Designing an antibody against a PadR domain

The target is the transcription regulator PadR N-terminal domain-containing protein from unclassified Chloroflexota.

Target sequence: MEPFVMVLLAGGATHGYAIVGELAQLGITNGAVDVGQVYRTLRDLEEAGLVRSSWTTGTGPARRDYELTDGGHAALDEWGAVMKERARLVAEFEARYLEVVAVRRRQAT

Starting antibody Fv, numbered sequentially along each chain: VH: EVQLVESGGGLVQPGGSLRLSCAASGFTISDYAMHWVRQAPGKGLEWVASIIPKRGLTSYADSVKGRFTISADTSKNTAYLQMNSLRAEDTAVYYCARDMQEVTEDVGPRGDLLYWGQGTLVTVSS VL: DIQMTQSPSSLSASVGDRVTITCRASQSIFNVLAWYQQKPGKAPKLLIYSASTLQSGVPSRFSGSRSGTDFTLTISSLQPEDFATYYCQQGDKGLTFGQGTKVEIK

The predicted pose of the binder on its target:
Amino acid sequence: MEPFVMVLLAGGATHGYAIVGELAQLGITNGAVDVGQVYRTLRDLEEAGLVRSSWTTGTGPARRDYELTDGGHAALDEWGAVMKERARLVAEFEARYLEVVAVRRRQAT
Amino acid sequence: EVQLVESGGGLVQPGGSLRLSCAASGFTISDYAMHWVRQAPGKGLEWVASIIPKRGLTSYADSVKGRFTISADTSKNTAYLQMNSLRAEDTAVYYCARDMQEVTEDVGPRGDLLYWGQGTLVTVSS
Amino acid sequence: DIQMTQSPSSLSASVGDRVTITCRASQSIFNVLAWYQQKPGKAPKLLIYSASTLQSGVPSRFSGSRSGTDFTLTISSLQPEDFATYYCQQGDKGLTFGQGTKVEIK
Repeated sequence: MEPFVMVLLAGGATHGYAIVGELAQLGITNGAVDVGQVYRTLRDLEEAGLVRSSWTTGTGPARRDYELTDGGHAALDEWGAVMKERARLVAEFEARYLEVVAVRRRQAT
Repeated sequence: EVQLVESGGGLVQPGGSLRLSCAASGFTISDYAMHWVRQAPGKGLEWVASIIPKRGLTSYADSVKGRFTISADTSKNTAYLQMNSLRAEDTAVYYCARDMQEVTEDVGPRGDLLYWGQGTLVTVSS
Repeated sequence: DIQMTQSPSSLSASVGDRVTITCRASQSIFNVLAWYQQKPGKAPKLLIYSASTLQSGVPSRFSGSRSGTDFTLTISSLQPEDFATYYCQQGDKGLTFGQGTKVEIK
């Protein structure tokens, strides 16, 4: 969950409700993403110095807004490299599995 | 049962003042953000102001900043909208509404307006 | 400022019709969008929040969806009580309503 929370903050999400909505749409968890989970993750990131927050007022109701710190952006870049390698491995698995399925179909006919 | 009852609407001259009240029952207003939304006759909805009574945080639409003041009296479970320097374009039905989300230390309002009052009409005319 | 462009402004439909109403945000608002129903002389009623989550007590014929900055309210089979004006509302940066869609009897 943490890398996705960080990349959403970098992409312009500033509050937990936007993050909850995006995580649910992406299907990152096996269950429903609740707002409590997202806010606990944001608190953990703030305690680690990777995000900072404040209560803000603007043209709408006041809310707690979050942004990445410089350390948060650096940590996100490290996650970017990790995720690039994970994507390569997922693609490798998929290619091998599709070949297994193709062989099995030919043998069944 | 959650109820919101607006009062204090009426006819007022341009430049005049009016105070709207929103009496709440079935919940404690310090636990939620309270909102004012207005609707000019035959027109759509426009957010006006919000308050988080627990934190004393207020916010206003640009069209009313400096003229309107939102407040709450938690001992009376009532929110208020003080409207000064009224203009013809302020003519509308004014609704109060409660946010869906209970405000906590970490969690603020959602901006989803779950409970609404019946509205009170403000007419600004010479 | 986020603008919400709602279309159509009005439509005529018969009982049983499938009705769709769209709302476009001028920039990303993520899933932070609500739909309201308003009947004449009444306050608005929350139907859907978070783009697609149905509020308690709202009939299942109502649904919401999102594609990027385009949001859709769908009524799968229009009922007599569904003739009303519908508003979308973003809550990501401020609170901004669309101009409304009036659904009328054909």

The structures and the effect of every change come from computer prediction, and none is measured.

What is your call on heavy-chain Arg55Lys with light-chain Gly94Asn: keep, cut, or indifferent? Indifferent; predicted binding is flat, and the starting design remains the incumbent. In CDR-H2, lysine lies against the target's Trp55 as arginine did, offering a similar long, positive side chain. In CDR-L3, asparagine only grazes the target's loop around Thr59 and Gly60, much like glycine.

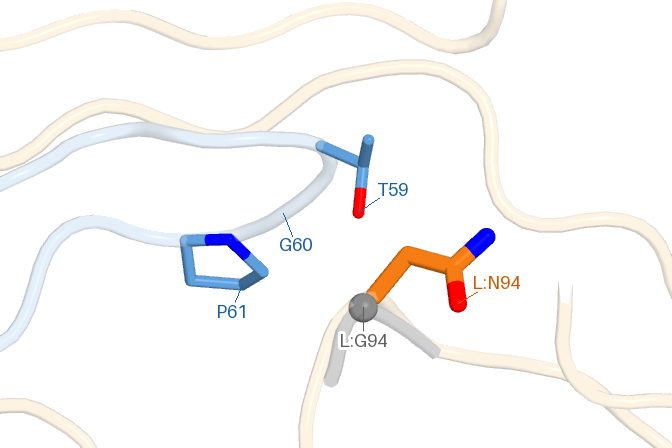
Light-chain Gly94Asn beside the target's Thr59, Gly60 and Pro61, with the old side chain gray, the new one orange and target residues blue. Each close-up shows one of several predicted models, with close polar atoms joined by dashes; the description keeps to bonds found in a majority of the models.

We need a binder at least as good as the incumbent. Does heavy-chain Ala33Glu with light-chain Phe30Trp clear that bar? Yes, it is predicted to surpass it, and both changes carry forward. In CDR-H1, alanine made no steady contact, whereas glutamate reaches the target's Pro61 and hydrogen-bonds to the backbone of Ala62. In CDR-L1, tryptophan keeps phenylalanine's contacts with the target's Gly12, Ala13, Ala18 and Glu22 and adds Gly11. Such small residues plausibly leave room for a broader ring, though either change could be responsible.

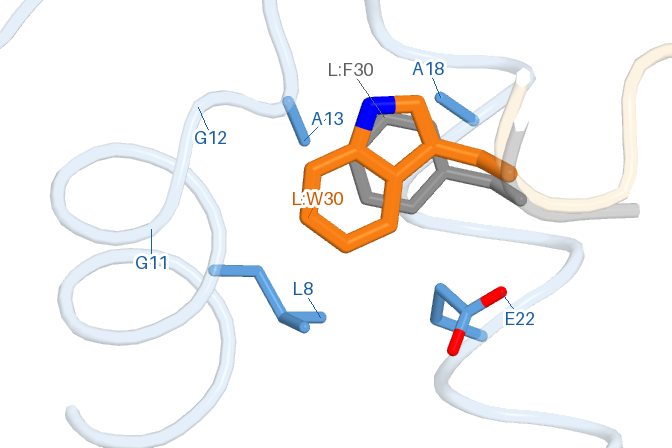
Light-chain Phe30Trp with the target's Gly11, Gly12, Ala13, Ala18 and Glu22.

Is heavy-chain Glu33Thr with Asp106Gly predicted to strengthen or weaken binding? To weaken it. Threonine gives up the contacts glutamate just made, while glycine in CDR-H3 cannot replace aspartate's salt bridge to the target's Arg43. Both acidic side chains go at once, so we cannot divide the cost between them.

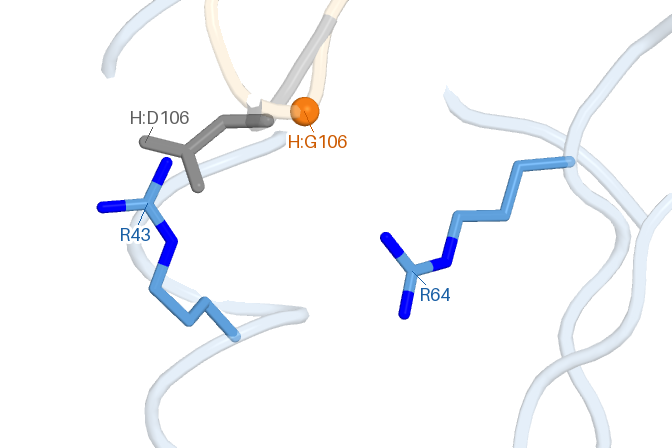
Heavy-chain Asp106Gly near the target's Arg43 and Arg64.

How does heavy-chain His35Trp with Thr58Ala stack up against the incumbent? Behind it, in the prediction. Thr58 only brushed the target, and alanine makes no steady contact. Tryptophan extends histidine's contact with the target's Pro61 to Gly60, but heavy-chain Trp47 and Ser50 lose their hold on that proline. The larger ring may be crowding its neighbours.

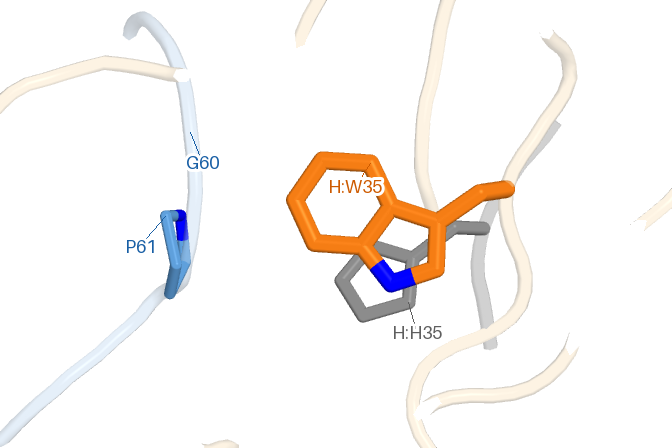
Heavy-chain His35Trp beside the target's Gly60 and Pro61.

Would you say heavy-chain Leu57Gln with Gly108Val is an improvement? No, it is a large predicted step backward. Leu57 gave the target's Trp55 and Ala62 a nonpolar partner, and the backbone of Gly108 hydrogen-bonded to the target's Tyr17. The mutant cannot be placed reliably on the target, so we have no new contacts to read. Polar glutamine may suit that patch poorly, or branched valine may strain CDR-H3.

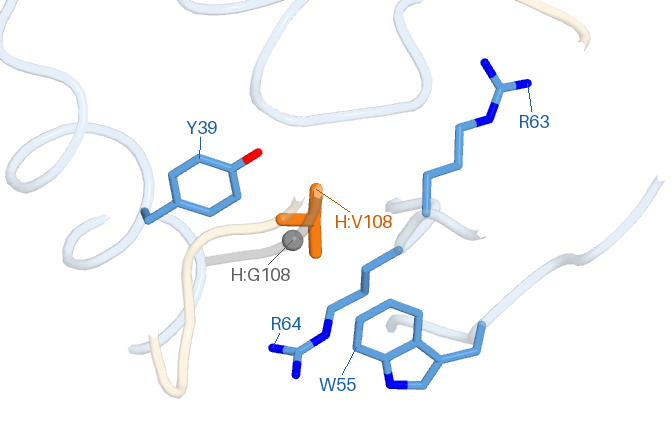
Heavy-chain Gly108Val with the target's Tyr39, Trp55, Arg63 and Arg64.

Would heavy-chain Gln101Asp with light-chain Asp92Ser strengthen the grip? No, predicted binding stays roughly where it was, and the incumbent stands. At 101, in CDR-H3, a hydrogen bond to the target's Tyr17 replaces simple contact. At 92, in CDR-L3, serine loses aspartate's bonds to the target's His15 and Arg63, salt bridge included. Either those bonds are worth little or gains elsewhere offset them.

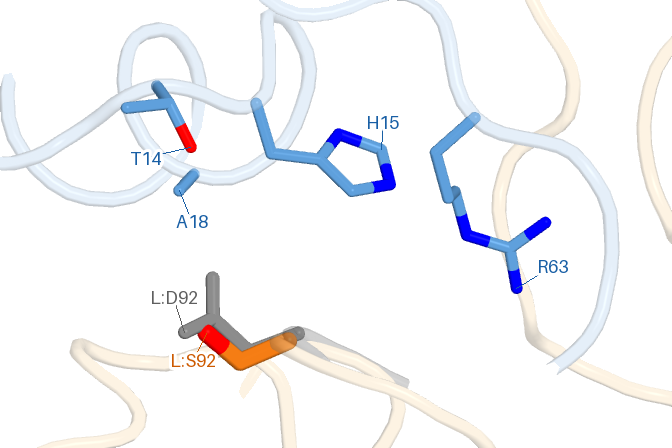
Light-chain Asp92Ser near the target's Thr14, His15, Ala18 and Arg63.

Keep, cut, or indifferent: heavy-chain Val107Ile with light-chain Asp92Phe? Keep; predicted binding improves, and this mutant becomes the incumbent. Isoleucine meets the target's Tyr39 as valine did, with slightly more nonpolar surface. Phenylalanine gives up the salt bridge to the target's Arg63 and settles against His15 and Ala18. Covering that surface may be worth more than pairing charges there, although neither change is tested alone.

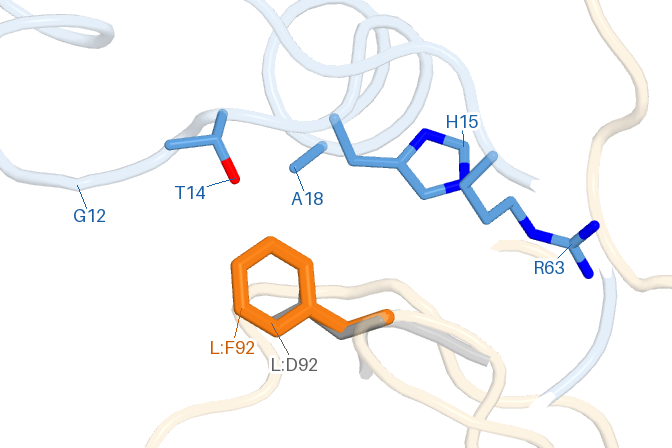
Light-chain Asp92Phe with the target's His15, Ala18 and Arg63.

Does heavy-chain Arg55Asp with Pro109Val at least match the incumbent? No, it is predicted to fall short. Arginine and proline both rested against the target's Trp55. The short aspartate scarcely reaches it, and valine only skims other residues. Heavy-chain Gly108 also loses its hydrogen bond to the target's Tyr17, suggesting that CDR-H3 shifts without proline's rigid ring.

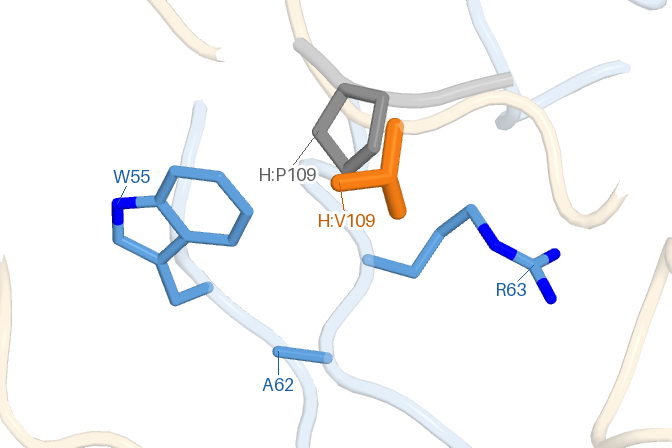
Heavy-chain Pro109Val near the target's Trp55, Ala62 and Arg63.

Should we expect heavy-chain Asp106Gln with Pro109Asp to strengthen or weaken binding? The prediction is weaker binding. Glutamine still touches the target's Arg43, but without a charge it forms no salt bridge. Aspartate at 109 trades the target's Trp55 for contact with Arg63 and a backbone hydrogen bond to His15. Again Gly108 lets go of the target's Tyr17, and the new contacts apparently do not cover the losses.

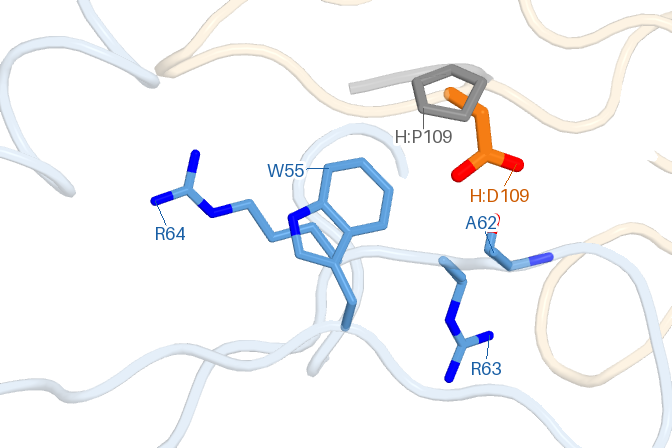
Heavy-chain Pro109Asp with the target's Trp55, Ala62, Arg63 and Arg64.

Where does heavy-chain Glu105Arg with Gly111Leu stand against the incumbent? Roughly level in predicted binding, so neither change is retained. Position 105 holds the target's Arg64 through a backbone hydrogen bond, which survives the swap. Arginine brings positive charge close to the target's Arg43, while leucine reaches Pro61 where glycine hardly touched the target. A small penalty and a small gain may cancel.

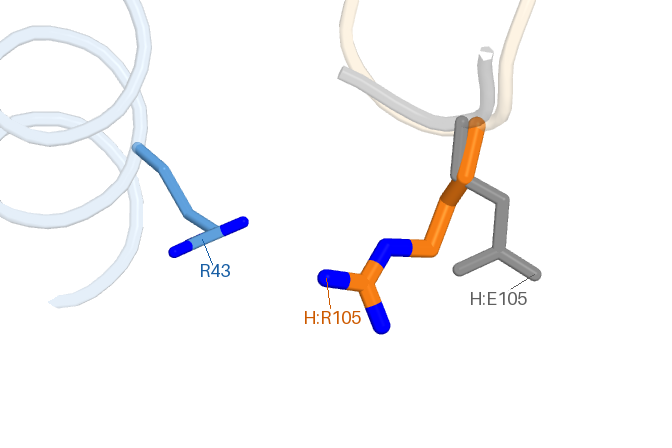
Heavy-chain Glu105Arg near the target's Arg43.

Is heavy-chain Gln101Trp with Pro109Trp predicted to be an improvement? No, it is a long step backward. Tryptophan at 101 loses glutamine's contact and hydrogen bond with the target's Tyr17. Tryptophan at 109 leaves the target's Trp55 for Pro61, Ala62 and Arg63. Meanwhile heavy-chain Asp106 slips from the target's Arg43 and Gly108 from Tyr17, as though the bulky rings reshape CDR-H3.

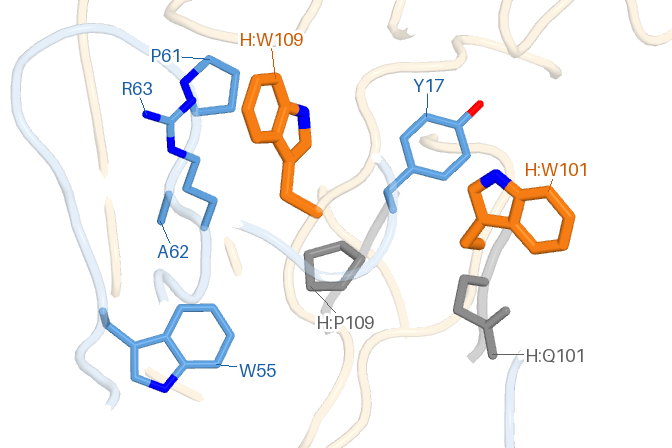
Heavy-chain Pro109Trp and Gln101Trp among the target's Tyr17, Trp55, Pro61, Ala62 and Arg63.

Would heavy-chain Gln101Leu with Asp106Tyr tighten the hold on the target? No, the predicted grip weakens. Leucine still touches the target's Tyr17, but its side chain cannot hydrogen-bond. Tyrosine lies against the target's Arg43 without a salt bridge, and the backbone bond at 106 moves from the target's Arg64 to Tyr66. Glycine, glutamine and tyrosine at 106 have now all appeared in poorer mutants, which suggests that the negative charge matters.

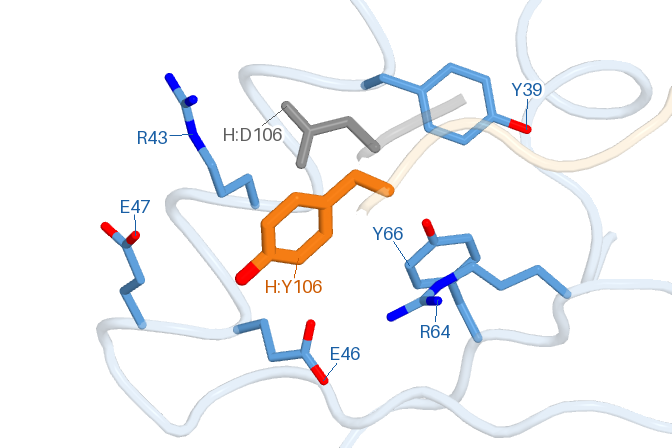
Heavy-chain Asp106Tyr with the target's Tyr39, Arg43, Arg64 and Tyr66.

What about heavy-chain Ser50Leu with Pro109Lys: keep, cut, or indifferent? Cut; predicted binding worsens sharply. Ser50, in CDR-H2, sat against the target's Pro61, and Pro109 against Trp55. No trustworthy arrangement emerges for this mutant, so any explanation is tentative. Leucine may crowd the target's loop, and lysine would bring positive charge near its Arg63 while removing proline's constraint on CDR-H3.

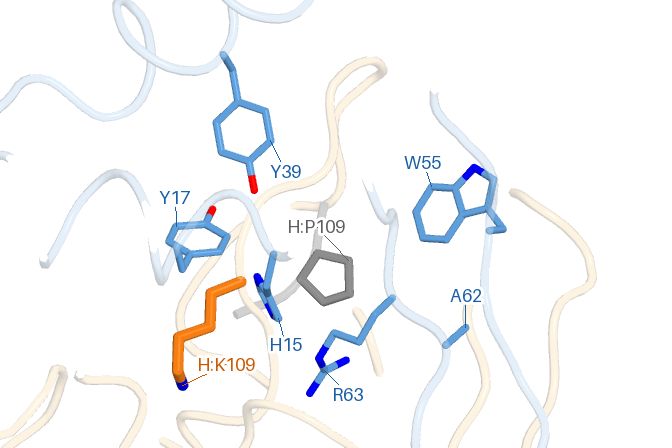
Heavy-chain Pro109Lys, laid onto the earlier design's pose, near the target's Tyr17, Trp55, Ala62 and Arg63.

The bar is still the incumbent. Does heavy-chain Ser59Asp with light-chain Gly94Ala clear it? No, its predicted binding falls short. In CDR-H2, serine touched the target's Pro61 and hydrogen-bonded to the backbone of Gly60. Aspartate leaves Pro61 but bonds to the backbone of Gly58, Thr59 and Gly60. Alanine, like glycine, merely brushes that loop. These contacts do not explain the decline, though taking a charge out of water can cost more than hydrogen bonds repay.

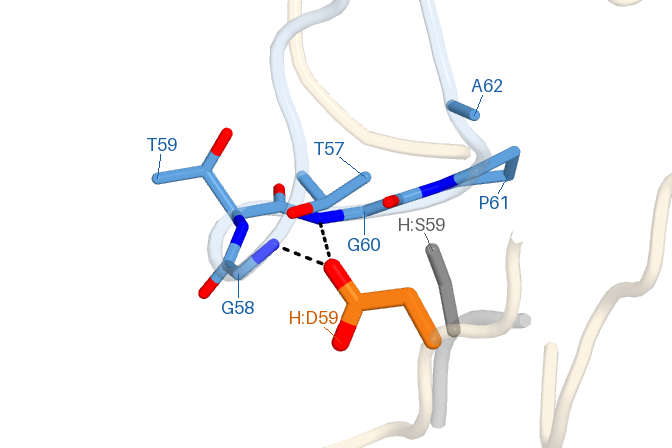
Heavy-chain Ser59Asp beside the target's loop from Thr57 to Ala62.

Is heavy-chain Ser59Gly with Gly108Asp predicted to strengthen or weaken binding? To strengthen it, and both changes join the incumbent. Glycine surrenders serine's hydrogen bond to the target's Gly60. Aspartate keeps the backbone bond to the target's Tyr17, meets Tyr39 and forms a salt bridge with Arg64. That charge pairing is a plausible source of the gain, though it is not isolated, and heavy-chain Glu33 and Gln101 lose hydrogen bonds along the way. Position 108 evidently has room for a side chain, so the earlier valine mutant did not show a need for glycine.

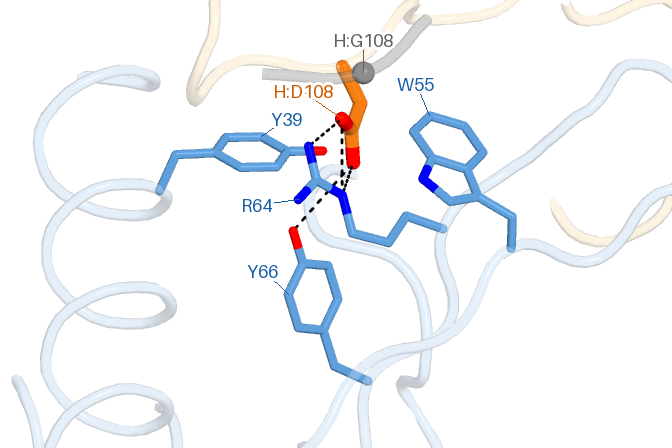
Heavy-chain Gly108Asp with the target's Tyr39, Trp55, Arg64 and Tyr66.

How does light-chain Phe92Trp with Leu95Val compare with the incumbent? Roughly level in the prediction, so the incumbent stays. Tryptophan preserves phenylalanine's contacts with the target's His15 and Ala18 and spreads onto Ala13 and Thr14. Valine, also in CDR-L3, touches the target's Pro61 as leucine did. Either aromatic ring seems to serve at 92, with no evident reward for the wider one.

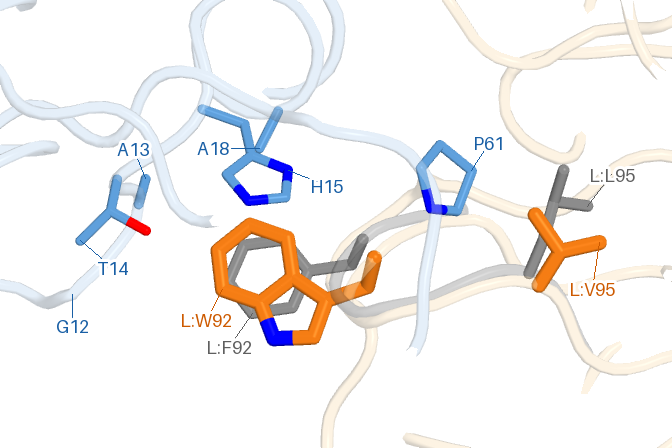
Light-chain Phe92Trp and Leu95Val with the target's Ala13, Thr14, His15, Ala18 and Pro61.

The best design overall carries heavy-chain Ala33Glu, Ser59Gly, Val107Ile and Gly108Asp with light-chain Phe30Trp and Asp92Phe. It is predicted to bind far better than the start, and its interface is modelled with confidence.

Final sequence: VH: EVQLVESGGGLVQPGGSLRLSCAASGFTISDYEMHWVRQAPGKGLEWVASIIPKRGLTGYADSVKGRFTISADTSKNTAYLQMNSLRAEDTAVYYCARDMQEVTEDIDPRGDLLYWGQGTLVTVSS VL: DIQMTQSPSSLSASVGDRVTITCRASQSIWNVLAWYQQKPGKAPKLLIYSASTLQSGVPSRFSGSRSGTDFTLTISSLQPEDFATYYCQQGFKGLTFGQGTKVEIK

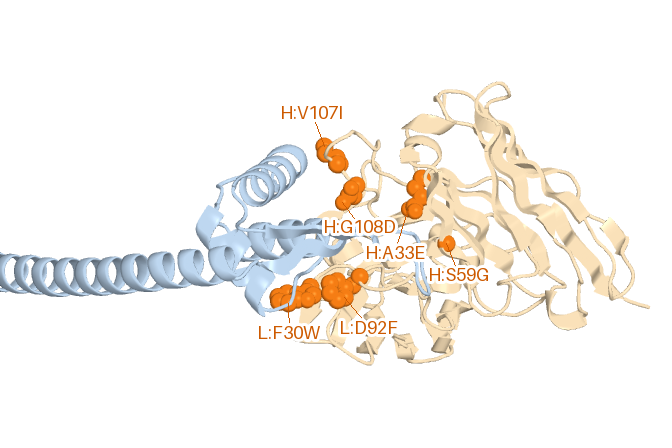
The whole final complex, with the target pale blue, the binder pale orange and side chains that differ from the start as orange spheres.

So what does this target want from a binder? Since the changes came in pairs, the answer rests on patterns. The predictions favor acidic side chains facing its arginines: in the final model, heavy-chain Glu33 pairs with Arg63, Asp106 with Arg43 and Asp108 with Arg64. They favor aromatic rings at light-chain 30 and 92, covering the target's Gly11 to Ala13, His15 and Ala18. Beside these, light-chain Asn31 and Arg66 supply polar partners for the target's Glu22 and Gln25.

The favored design also keeps nonpolar contact, with heavy-chain Ile52, Leu57 and the long side chain at 55 against the target's Trp55, and Ile107 against its Tyr39. The target's Tyr17 meets heavy-chain Arg110 and the backbone at 108, while its Pro61 nestles among heavy-chain Trp47 and Ser50 and light-chain Leu95.

The predictions argue against removing the charge at heavy-chain 106 or replacing Pro109, since every such mutant fares worse. More tentatively, they discourage extra bulk at heavy-chain 35, 50 and 101, glutamine at 57, valine at 108 and aspartate at 55 or 59. Additional contacts alone do not reliably improve predicted binding, so judge each change by what it displaces as well as what it adds.